Target, the DNA-binding HTH domain-containing protein of Candidatus Rhodobacter lobularis (possibly one domain of it): MRIEFSIMNNRDEIAGLITALDKMAPAGMALGLHIAFTAPRFMIQTYPRKWLEIYNAKGLLYHDPVVQWGFQNNGTIRWRELAEDDPKDVMGQASRFGMTHGVMVALSSSNIRSFGGFARSDRDFLDVEIDELESIVNQLHHATEHMSDEDIQALRDMSDRLTRG
Starting design, an 80-residue minibinder: MTEVEKRAKEFLKTYEEKGEPYLKNPEEFIDLVIDVIEEEGLKNLEHNPSPEELRERIKENAPFYMLLLIKYVKKIEEQE

Predicted starting complex, target first:
């Protein structure tokens, strides 16, 4: 019974949570769920396509202090708090695509890690907004624990539809 | 130094200079990642994917598997 309720409502719950995150991060997000070693089992990525192309082409993942923090910490941090540890100026490059303010949210539950970055252009995130982001990421972490291949594909499709550009 | 270690160091040297070589040489990248996983004894993951499934995961998550290679090479260089 509990498994049946989880399966029946799980996709709608996940979609609602992703929609809520998308609204809170108008410049986009990148959220890796259930990370084994370095690779997430699920990835939600809505940052502008042109930025993603540059980010990947220049290998910025490997020099991104925000991502490094996400691998090593739990909790939240504003991107500006990591500005002095940004040797490739990842944040400066990102700002040209509207990602001028951001927050990293990272958690580990039952030794499974999930983390993601959330961006906006108009102002920095308020503390209450950061708390809400953390709550939604935690809910997504748990809601995605037992996803089928079809559910994973639906997440990818939704992420692609929400990607800026 | 093993052949896999040598290949990984050379592959990353190209990446630092030219961007994303896994887009240009995807089969070489996938083969290398698989060889690193095998050498490091990572095959015993809880979800042991088939060879075909593993290759597809690496292809779909290439930037994160590049990070695996970077950590592997850094570990080797720290021991040298």
């Amino acid at each position: 019974m509990r498994i049946e309720f989880s399966i029946m409502n799980n996709r709608d719950e996940i979609a609602g949570l992703i929609t809520a995150l998308d609204k809170m991060a108008p410049a986009g997000m990148a959220l890796g769920l259930h990370i084994a070693f370095t690779a997430p089992r699920f990835m939600i990525q809505t940052y502008p396509r042109k930025w993603l192309e540059i980010y990947n082409a220049k290998g910025l993942l490997y020099h991104d202090p925000v991502v490094q923090w996400g691998f090593q910490n739990n909790g939240t941090i504003r991107w500006r708090e990591l500005a002095e540890d940004d040797p490739k100026d990842v944040m400066g490059q990102a700002s040209r695509f509207g990602m001028t303010h951001g927050v990293m949210v990272a958690l580990s539950s039952s030794n499974i890690r999930s983390f993601g970055g959330f961006a906006r252009s108009d102002r920095d995130f308020l503390d209450v907004e950061i708390d809400e982001l953390e709550s939604i990421v935690n809910q997504l972490h748990h809601a995605t624990e037992h996803m089928s291949d079809e559910d994973i594909q639906a997440l990818r499709d939704m992420s692609d539809r929400l990607t800026r550009g | 130094m093993t052949e896999v270690e040598k290949r990984a160091k050379e592959f990353l040297k190209t990446y630092e200079e030219k961007g994303e070589p896994y887009l240009k040489n995807p089969e070489e990248f996938i083969d290398l990642v698989i060889d690193v996983i095998e050498e490091e004894g990572l095959k015993n993951l809880e979800h042991n994917p088939s060879p075909e499934e593993l290759r597809e995961r690496i292809k779909e998550n290439a930037p994160f598997y590049m990070l695996l290679l970077i950590k592997y090479v850094k570990k080797i260089e720290e021991q040298e």

The starting design met the target mainly through its helix 5. There the binder's F64 lay against the target's T38, A39, P40, M43 and L61, and its backbone hydrogen-bonded to T38. The binder's L67 covered the target's T38, Y62 and F71, while its Y15, M66 and I70 all rested on the target's Y62. At the edges, the binder's L42 touched the target's F37, and its E60 formed a salt bridge with the target's R156. The site was therefore largely greasy and aromatic, with charge at its margin. Every structure and outcome below was computed, not measured, and whether any of these designs binds in reality is unknown. Each trial was compared with the working design, meaning the best so far.

Trial 1 combined two edits, E20D in the loop after helix 1 and L67I in helix 5. What happened to predicted binding with this pair was that it went down. In the working design, E20 made slight contact with the target's N56 and A57, and L67 sat on T38, Y62 and F71. The model could not place the variant reliably, so no new contacts can be described. Isoleucine is as greasy as leucine but differently shaped, which may have mattered; the pair does not show which edit did the harm. The working design was kept.

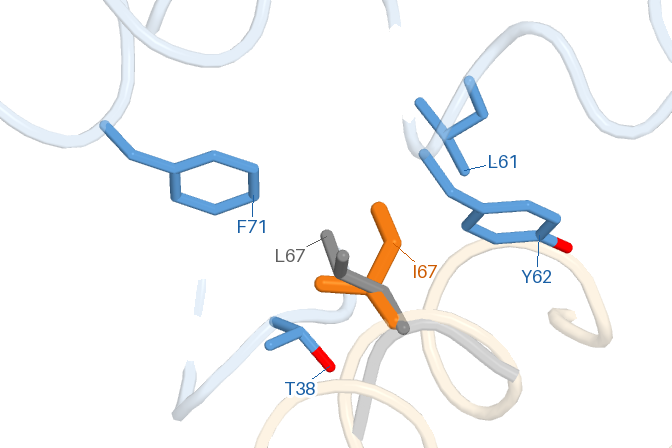
Close-up of L67I, with the variant laid onto the earlier design's pose: old side chain gray, new one orange, and target residues T38, L61, Y62 and F71 blue. Throughout, dashed lines are the polar contacts of just the one model drawn; the discussion ignores those that don't recur across predictions.

Trial 2 paired Y15E in helix 1 with P63Y at the start of helix 5. Predicted binding to the target under these edits was impaired. Y15 had rested on the target's Y62, and P63 had lightly touched N56, L61 and Y62. The variant gave no dependable arrangement at the site. Replacing an aromatic side chain with a charged one probably suited the target's Y62 poorly, though the share owed to P63Y is unknown. The starting design remained the working design.

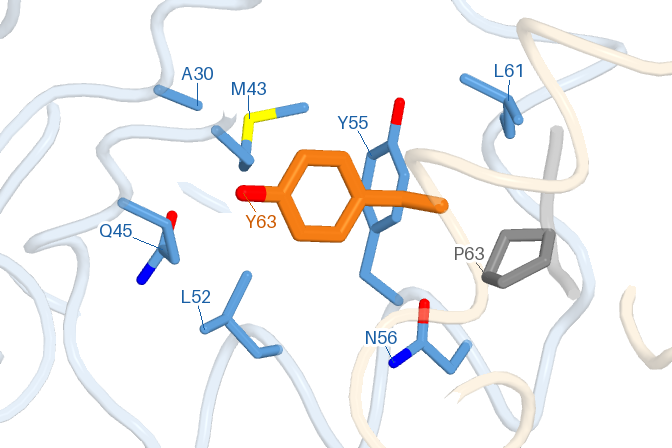
Close-up of P63Y beside target residues A30, M43, Q45, L52, Y55, N56 and L61.

Trial 3 joined E20V to L68F, the second edit lying in helix 5. There was reason to expect that the two together made binding to the target weaker. Both original side chains were only lightly engaged, E20 with the target's N56 and A57, and L68 with T38. The variant's placement was too uncertain to read. Valine cannot hydrogen-bond through its side chain, a possible drawback beside the polar N56, but the contacts do not settle the cause. Neither edit was carried forward.

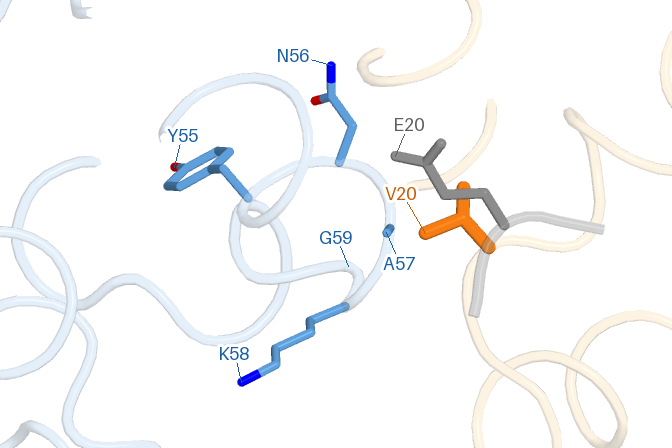
Close-up of E20V, with the variant laid onto the earlier design's pose, near target residues Y55, N56, A57, K58 and G59.

Trial 4 made the single edit E20D. The E20D variant was scored; the predicted verdict was detrimental. This isolated one half of trial 1 and showed that the loop edit was enough to lower the prediction by itself. Aspartate keeps glutamate's negative charge but is shorter, so reach toward the target's N56 and A57 may have been the issue. The model again offered no trustworthy pose, and E20 stayed.

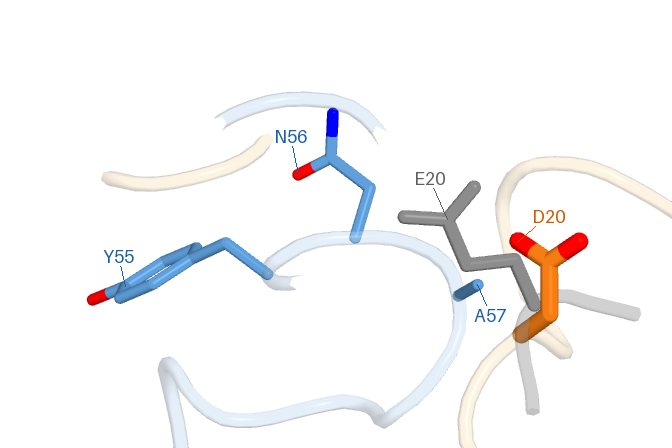
Close-up of E20D near target residues Y55, N56 and A57.

Trial 5 changed E60L, at the end of helix 4, together with F64P in helix 5. What happened to predicted binding with these edits was that it fell. The working design had a salt bridge from E60 to the target's R156, and F64 lay across T38, A39, P40, M43 and L61. Leucine cannot form that salt bridge, and proline has no aromatic ring to cover the greasy patch; either loss could have contributed. The variant could not be placed with confidence, and both edits were dropped.

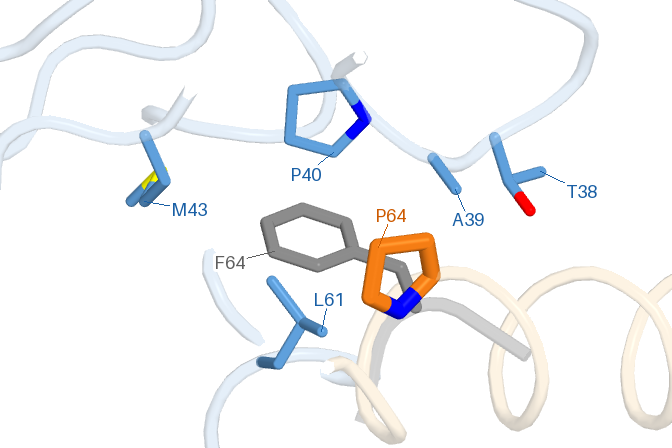
Close-up of F64P, with the variant laid onto the earlier design's pose, near target residues T38, A39, P40, M43 and L61.

Trial 6 brought in L45K in helix 3 and A62F in helix 5. Binding to the target was predicted to be impaired under the pair. L45 had made no steady contact with the target, and A62 had only brushed its Y62. With so little contact to lose and no reliable new pose, the contacts do not explain the decline. The working design was unchanged.

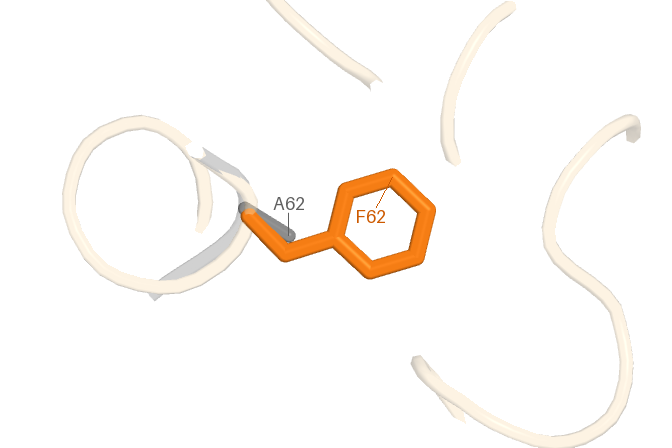
Close-up of A62F, with the variant laid onto the earlier design's pose; no target residue is close enough to be drawn.

Trial 7 tested Y15N with F64G. There was reason to expect that this combination made binding to the target weaker. Y15 had covered the target's Y62, and F64 had filled the patch formed by T38, A39, P40, M43 and L61. Both edits removed an aromatic ring, and glycine left almost no side chain at all, which likely cost greasy contact. The interface could not be modelled dependably, and the two effects cannot be separated. Y15 and F64 were retained.

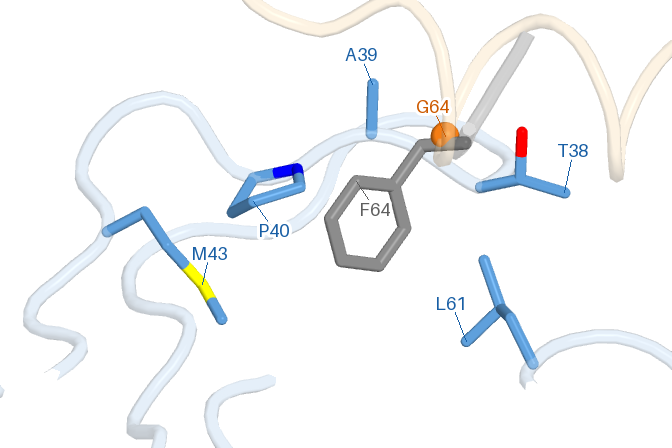
Close-up of F64G, with the variant laid onto the earlier design's pose, near target residues T38, A39, P40, M43 and L61.

Trial 8 made one edit, E60Y, at the end of helix 4. The E60Y variant was scored; the predicted verdict was beneficial. The salt bridge from E60 to the target's R156 was lost, but Y60 lay against both R156 and M43. The binder's E53 now formed a salt bridge with R156, N61 touched P40, and F64 reached F71. An aromatic side chain can rest on both a greasy methionine and the long side chain of an arginine, which may be why tyrosine suited this spot. E60Y was carried forward into the working design.

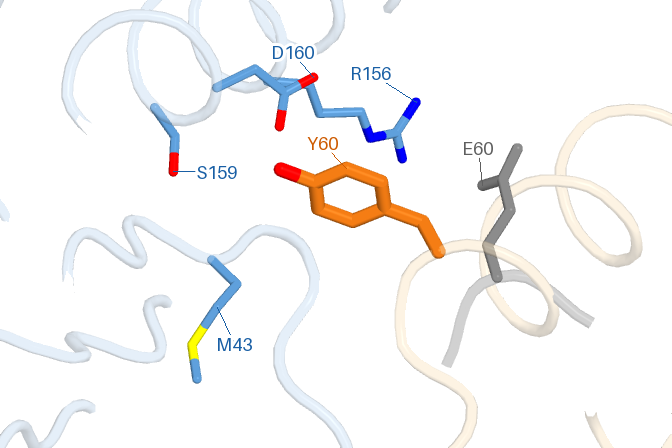
Close-up of E60Y near target residues M43, R156, S159 and D160.

Trial 9 made the single edit F64W. What happened to predicted binding with F64W was that it stayed about level. The backbone hydrogen bond to the target's T38 persisted. W64 still covered A39, P40, M43, L61 and F71, and added V67 and F115, though its packing against T38 was lost. Elsewhere the backbone of the binder's L68 gained a hydrogen bond to T38, while N61 lost its contact with P40. The larger aromatic ring evidently fitted, and gains and losses may have offset each other. F64 remained in the working design.

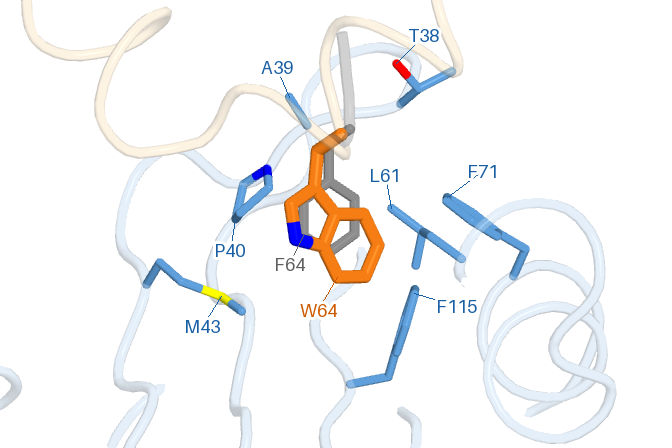
Close-up of F64W near target residues T38, A39, P40, M43, L61, F71 and F115.

Trial 10 made the single edit L42N in helix 3. Predicted binding to the target under L42N was badly impaired. L42 had rested on the target's F37, and the variant no longer gave a pose that could be trusted. Asparagine is polar, so it was probably a poor partner for an aromatic ring that leucine had covered. L42 was kept.

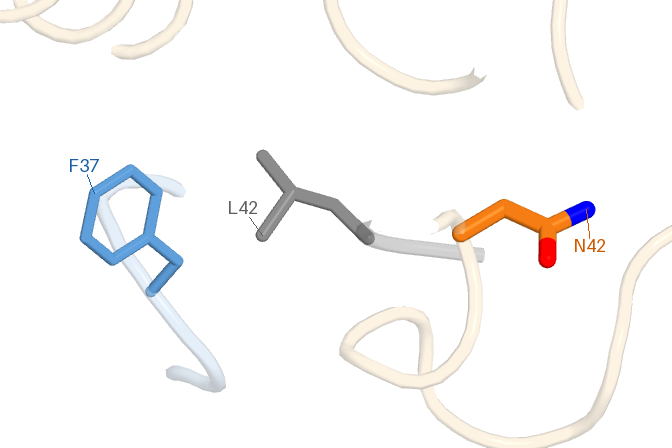
Close-up of L42N, with the variant laid onto the earlier design's pose, near target residue F37.

Trial 11 combined R57L in helix 4 with L67V in helix 5. There was reason to expect that the pair made binding to the target much weaker. R57 had lain against the target's R41 despite their like charges, and L67 had covered T38, L61, Y62 and F71. Removing the like charge brought no visible rescue. Valine is smaller than leucine and may have filled the greasy patch less well, but the two edits were not separated and the new pose was unreliable. Both were set aside.

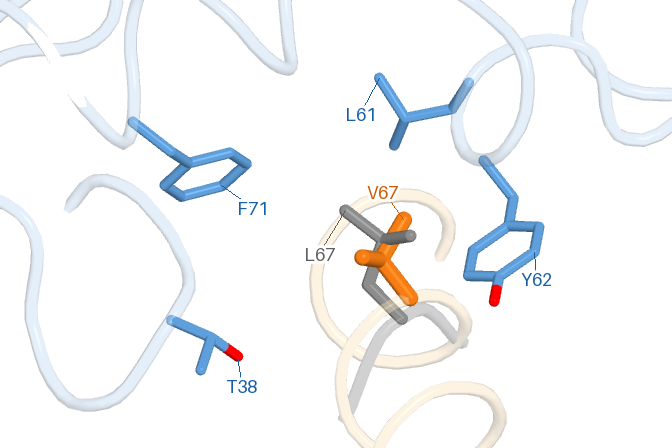
Close-up of L67V near target residues T38, L61, Y62 and F71.

Trial 12 paired L42K with K71L, in helices 3 and 5. The double variant was scored; the predicted verdict was strongly detrimental. L42 had covered the target's F37, and K71 had packed against T38. A charged lysine was probably ill-suited to F37, in keeping with the result for asparagine at the same position. What K71L contributed is unknown, since the variant had no clear pose. The working design stood.

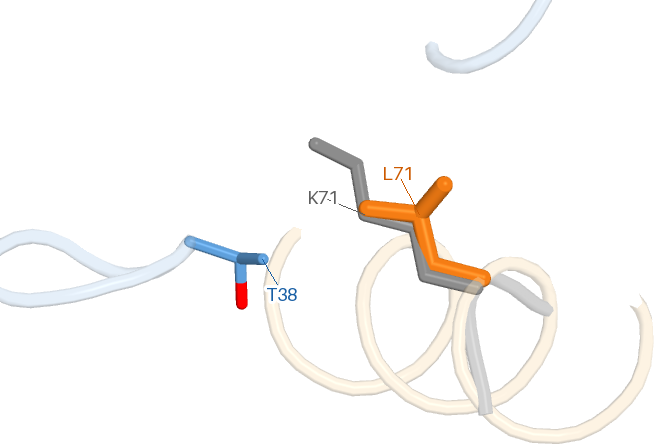
Close-up of K71L, with the variant laid onto the earlier design's pose, near target residue T38.

Trial 13 joined L42Q to N61Q, the latter in the loop before helix 5. What happened to predicted binding with these edits was that it dropped sharply. Here the contacts could be read. Q42 held no steady contact with the target, whereas Q61 preserved both the packing on P40 and the side-chain hydrogen bond to P40's backbone. The binder's H47 gained a hydrogen bond to R41 and L68's backbone gained one to T38, but F64 lost F71. The loss of greasy cover on F37 is a likely contributor, although N61Q was not tested alone. Neither edit was adopted.

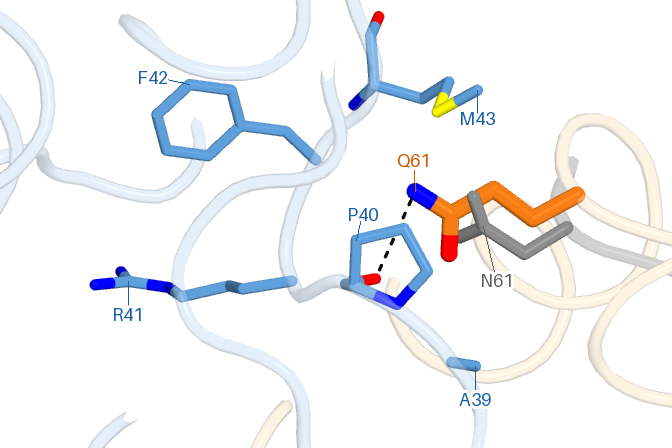
Close-up of N61Q near target residues A39, P40, R41, F42 and M43.

Trial 14 combined E20F with L68Y. Binding to the target was predicted to be severely impaired under the two edits. Yet F20 touched both N56 and A57 of the target, where E20 had touched only A57, and Y68 moved from F37 to T38. The contacts therefore do not explain the size of the fall. More contact at the loop was not enough to help, and the working design was left alone.

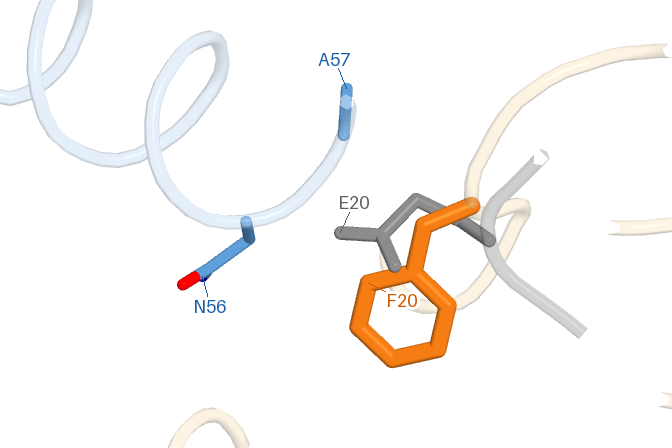
Close-up of E20F near target residues N56 and A57.

Trial 15 put E20Q together with F64W. There was reason to expect that this pair made binding to the target stronger. The binder shifted on the target. Q20 packed on N56 instead of A57, and W64 again covered A39, P40, M43, L61, V67, F71 and F115. The binder's I37 gained contact with F37, and L68's backbone hydrogen-bonded to T38; E53 lost its salt bridge with R156, and N61 its packing on P40. F64W alone had left the prediction level, so the gain may have depended on uncharged Q20 or on the combination. Both edits entered the working design.

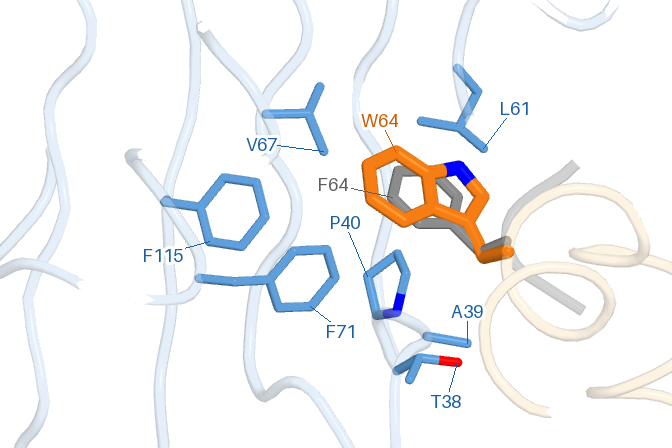
Close-up of F64W near target residues T38, A39, P40, L61, V67, F71 and F115.

Trial 16 made two edits, E46I in helix 3 and E53Q in helix 4. The double variant was scored; the predicted verdict was beneficial. E46 had made no steady contact, whereas I46 packed on the target's F37. E53 had sat close to the target's D149, which has the same charge; Q53 kept the contact without the charge. Greasy cover and reduced repulsion are both plausible reasons, but the edits were not separated. Q20 exchanged N56 for G59 and Y62, with a hydrogen bond to Y62, while I37 lost F37 and R57 lost its packing on R41. Both edits were carried forward.

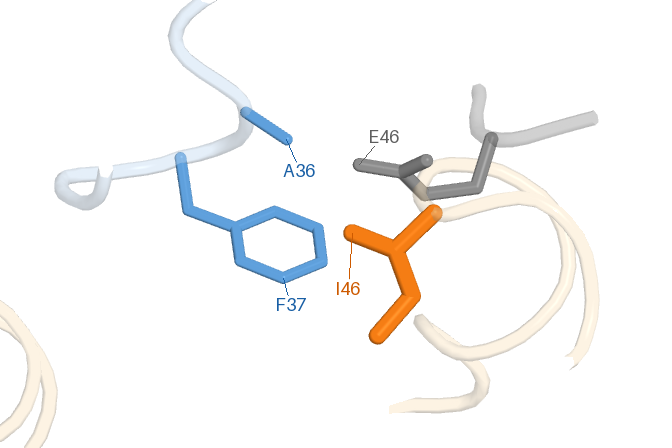
Close-up of E46I near target residues A36 and F37.

The best design overall was the one from trial 16, carrying E20Q, E46I, E53Q, E60Y and F64W, and its predicted binding was far stronger than that of the start.

Final design: MTEVEKRAKEFLKTYEEKGQPYLKNPEEFIDLVIDVIEEEGLKNLIHNPSPEQLRERIKYNAPWYMLLLIKYVKKIEEQE

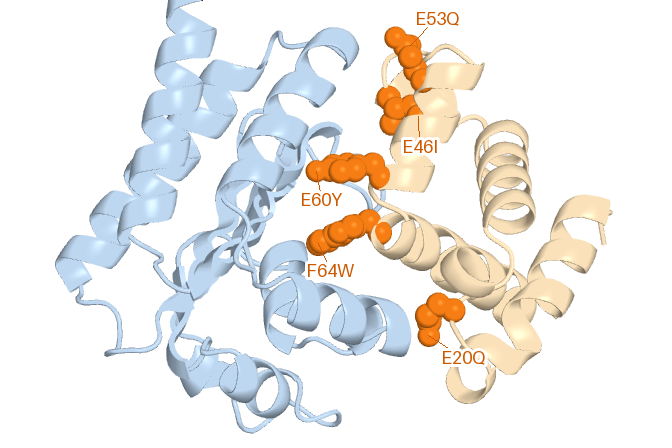
The whole final complex, with the target pale blue, the binder pale orange, and the side chains that differ from the start shown as orange spheres.

The predictions favored a binder whose helix 5 covers the target's greasy centre. Position 64 called for a large aromatic side chain: phenylalanine and tryptophan both served, while proline and glycine appeared only in losing pairs. Position 67 held leucine throughout, and isoleucine and valine fared poorly, though always beside another edit. Tyrosine at 15 covered the target's Y62, and its polar or charged replacements also lost in pairs.

Around the target's F37, the predictions favored greasy side chains. Leucine at 42 was the clearest case, since asparagine alone was much worse and lysine and glutamine failed in company. Isoleucine at 46 probably helped, but was tested only with E53Q. Tyrosine at 60 suited the target's M43 and R156, and was supported by a trial of its own.

At position 20, glutamine appeared in a winning pair, whereas aspartate lost by itself and valine and phenylalanine lost in pairs; an uncharged polar side chain is thus a reasonable but unproven choice. Near the target's D149, a neutral side chain at 53 seems preferable to a negative one, with the same reservation. Above all, the predictions advise against polar or charged side chains facing F37 and against giving up the aromatic ring at 64. They also caution against judging an edit by its number of contacts alone.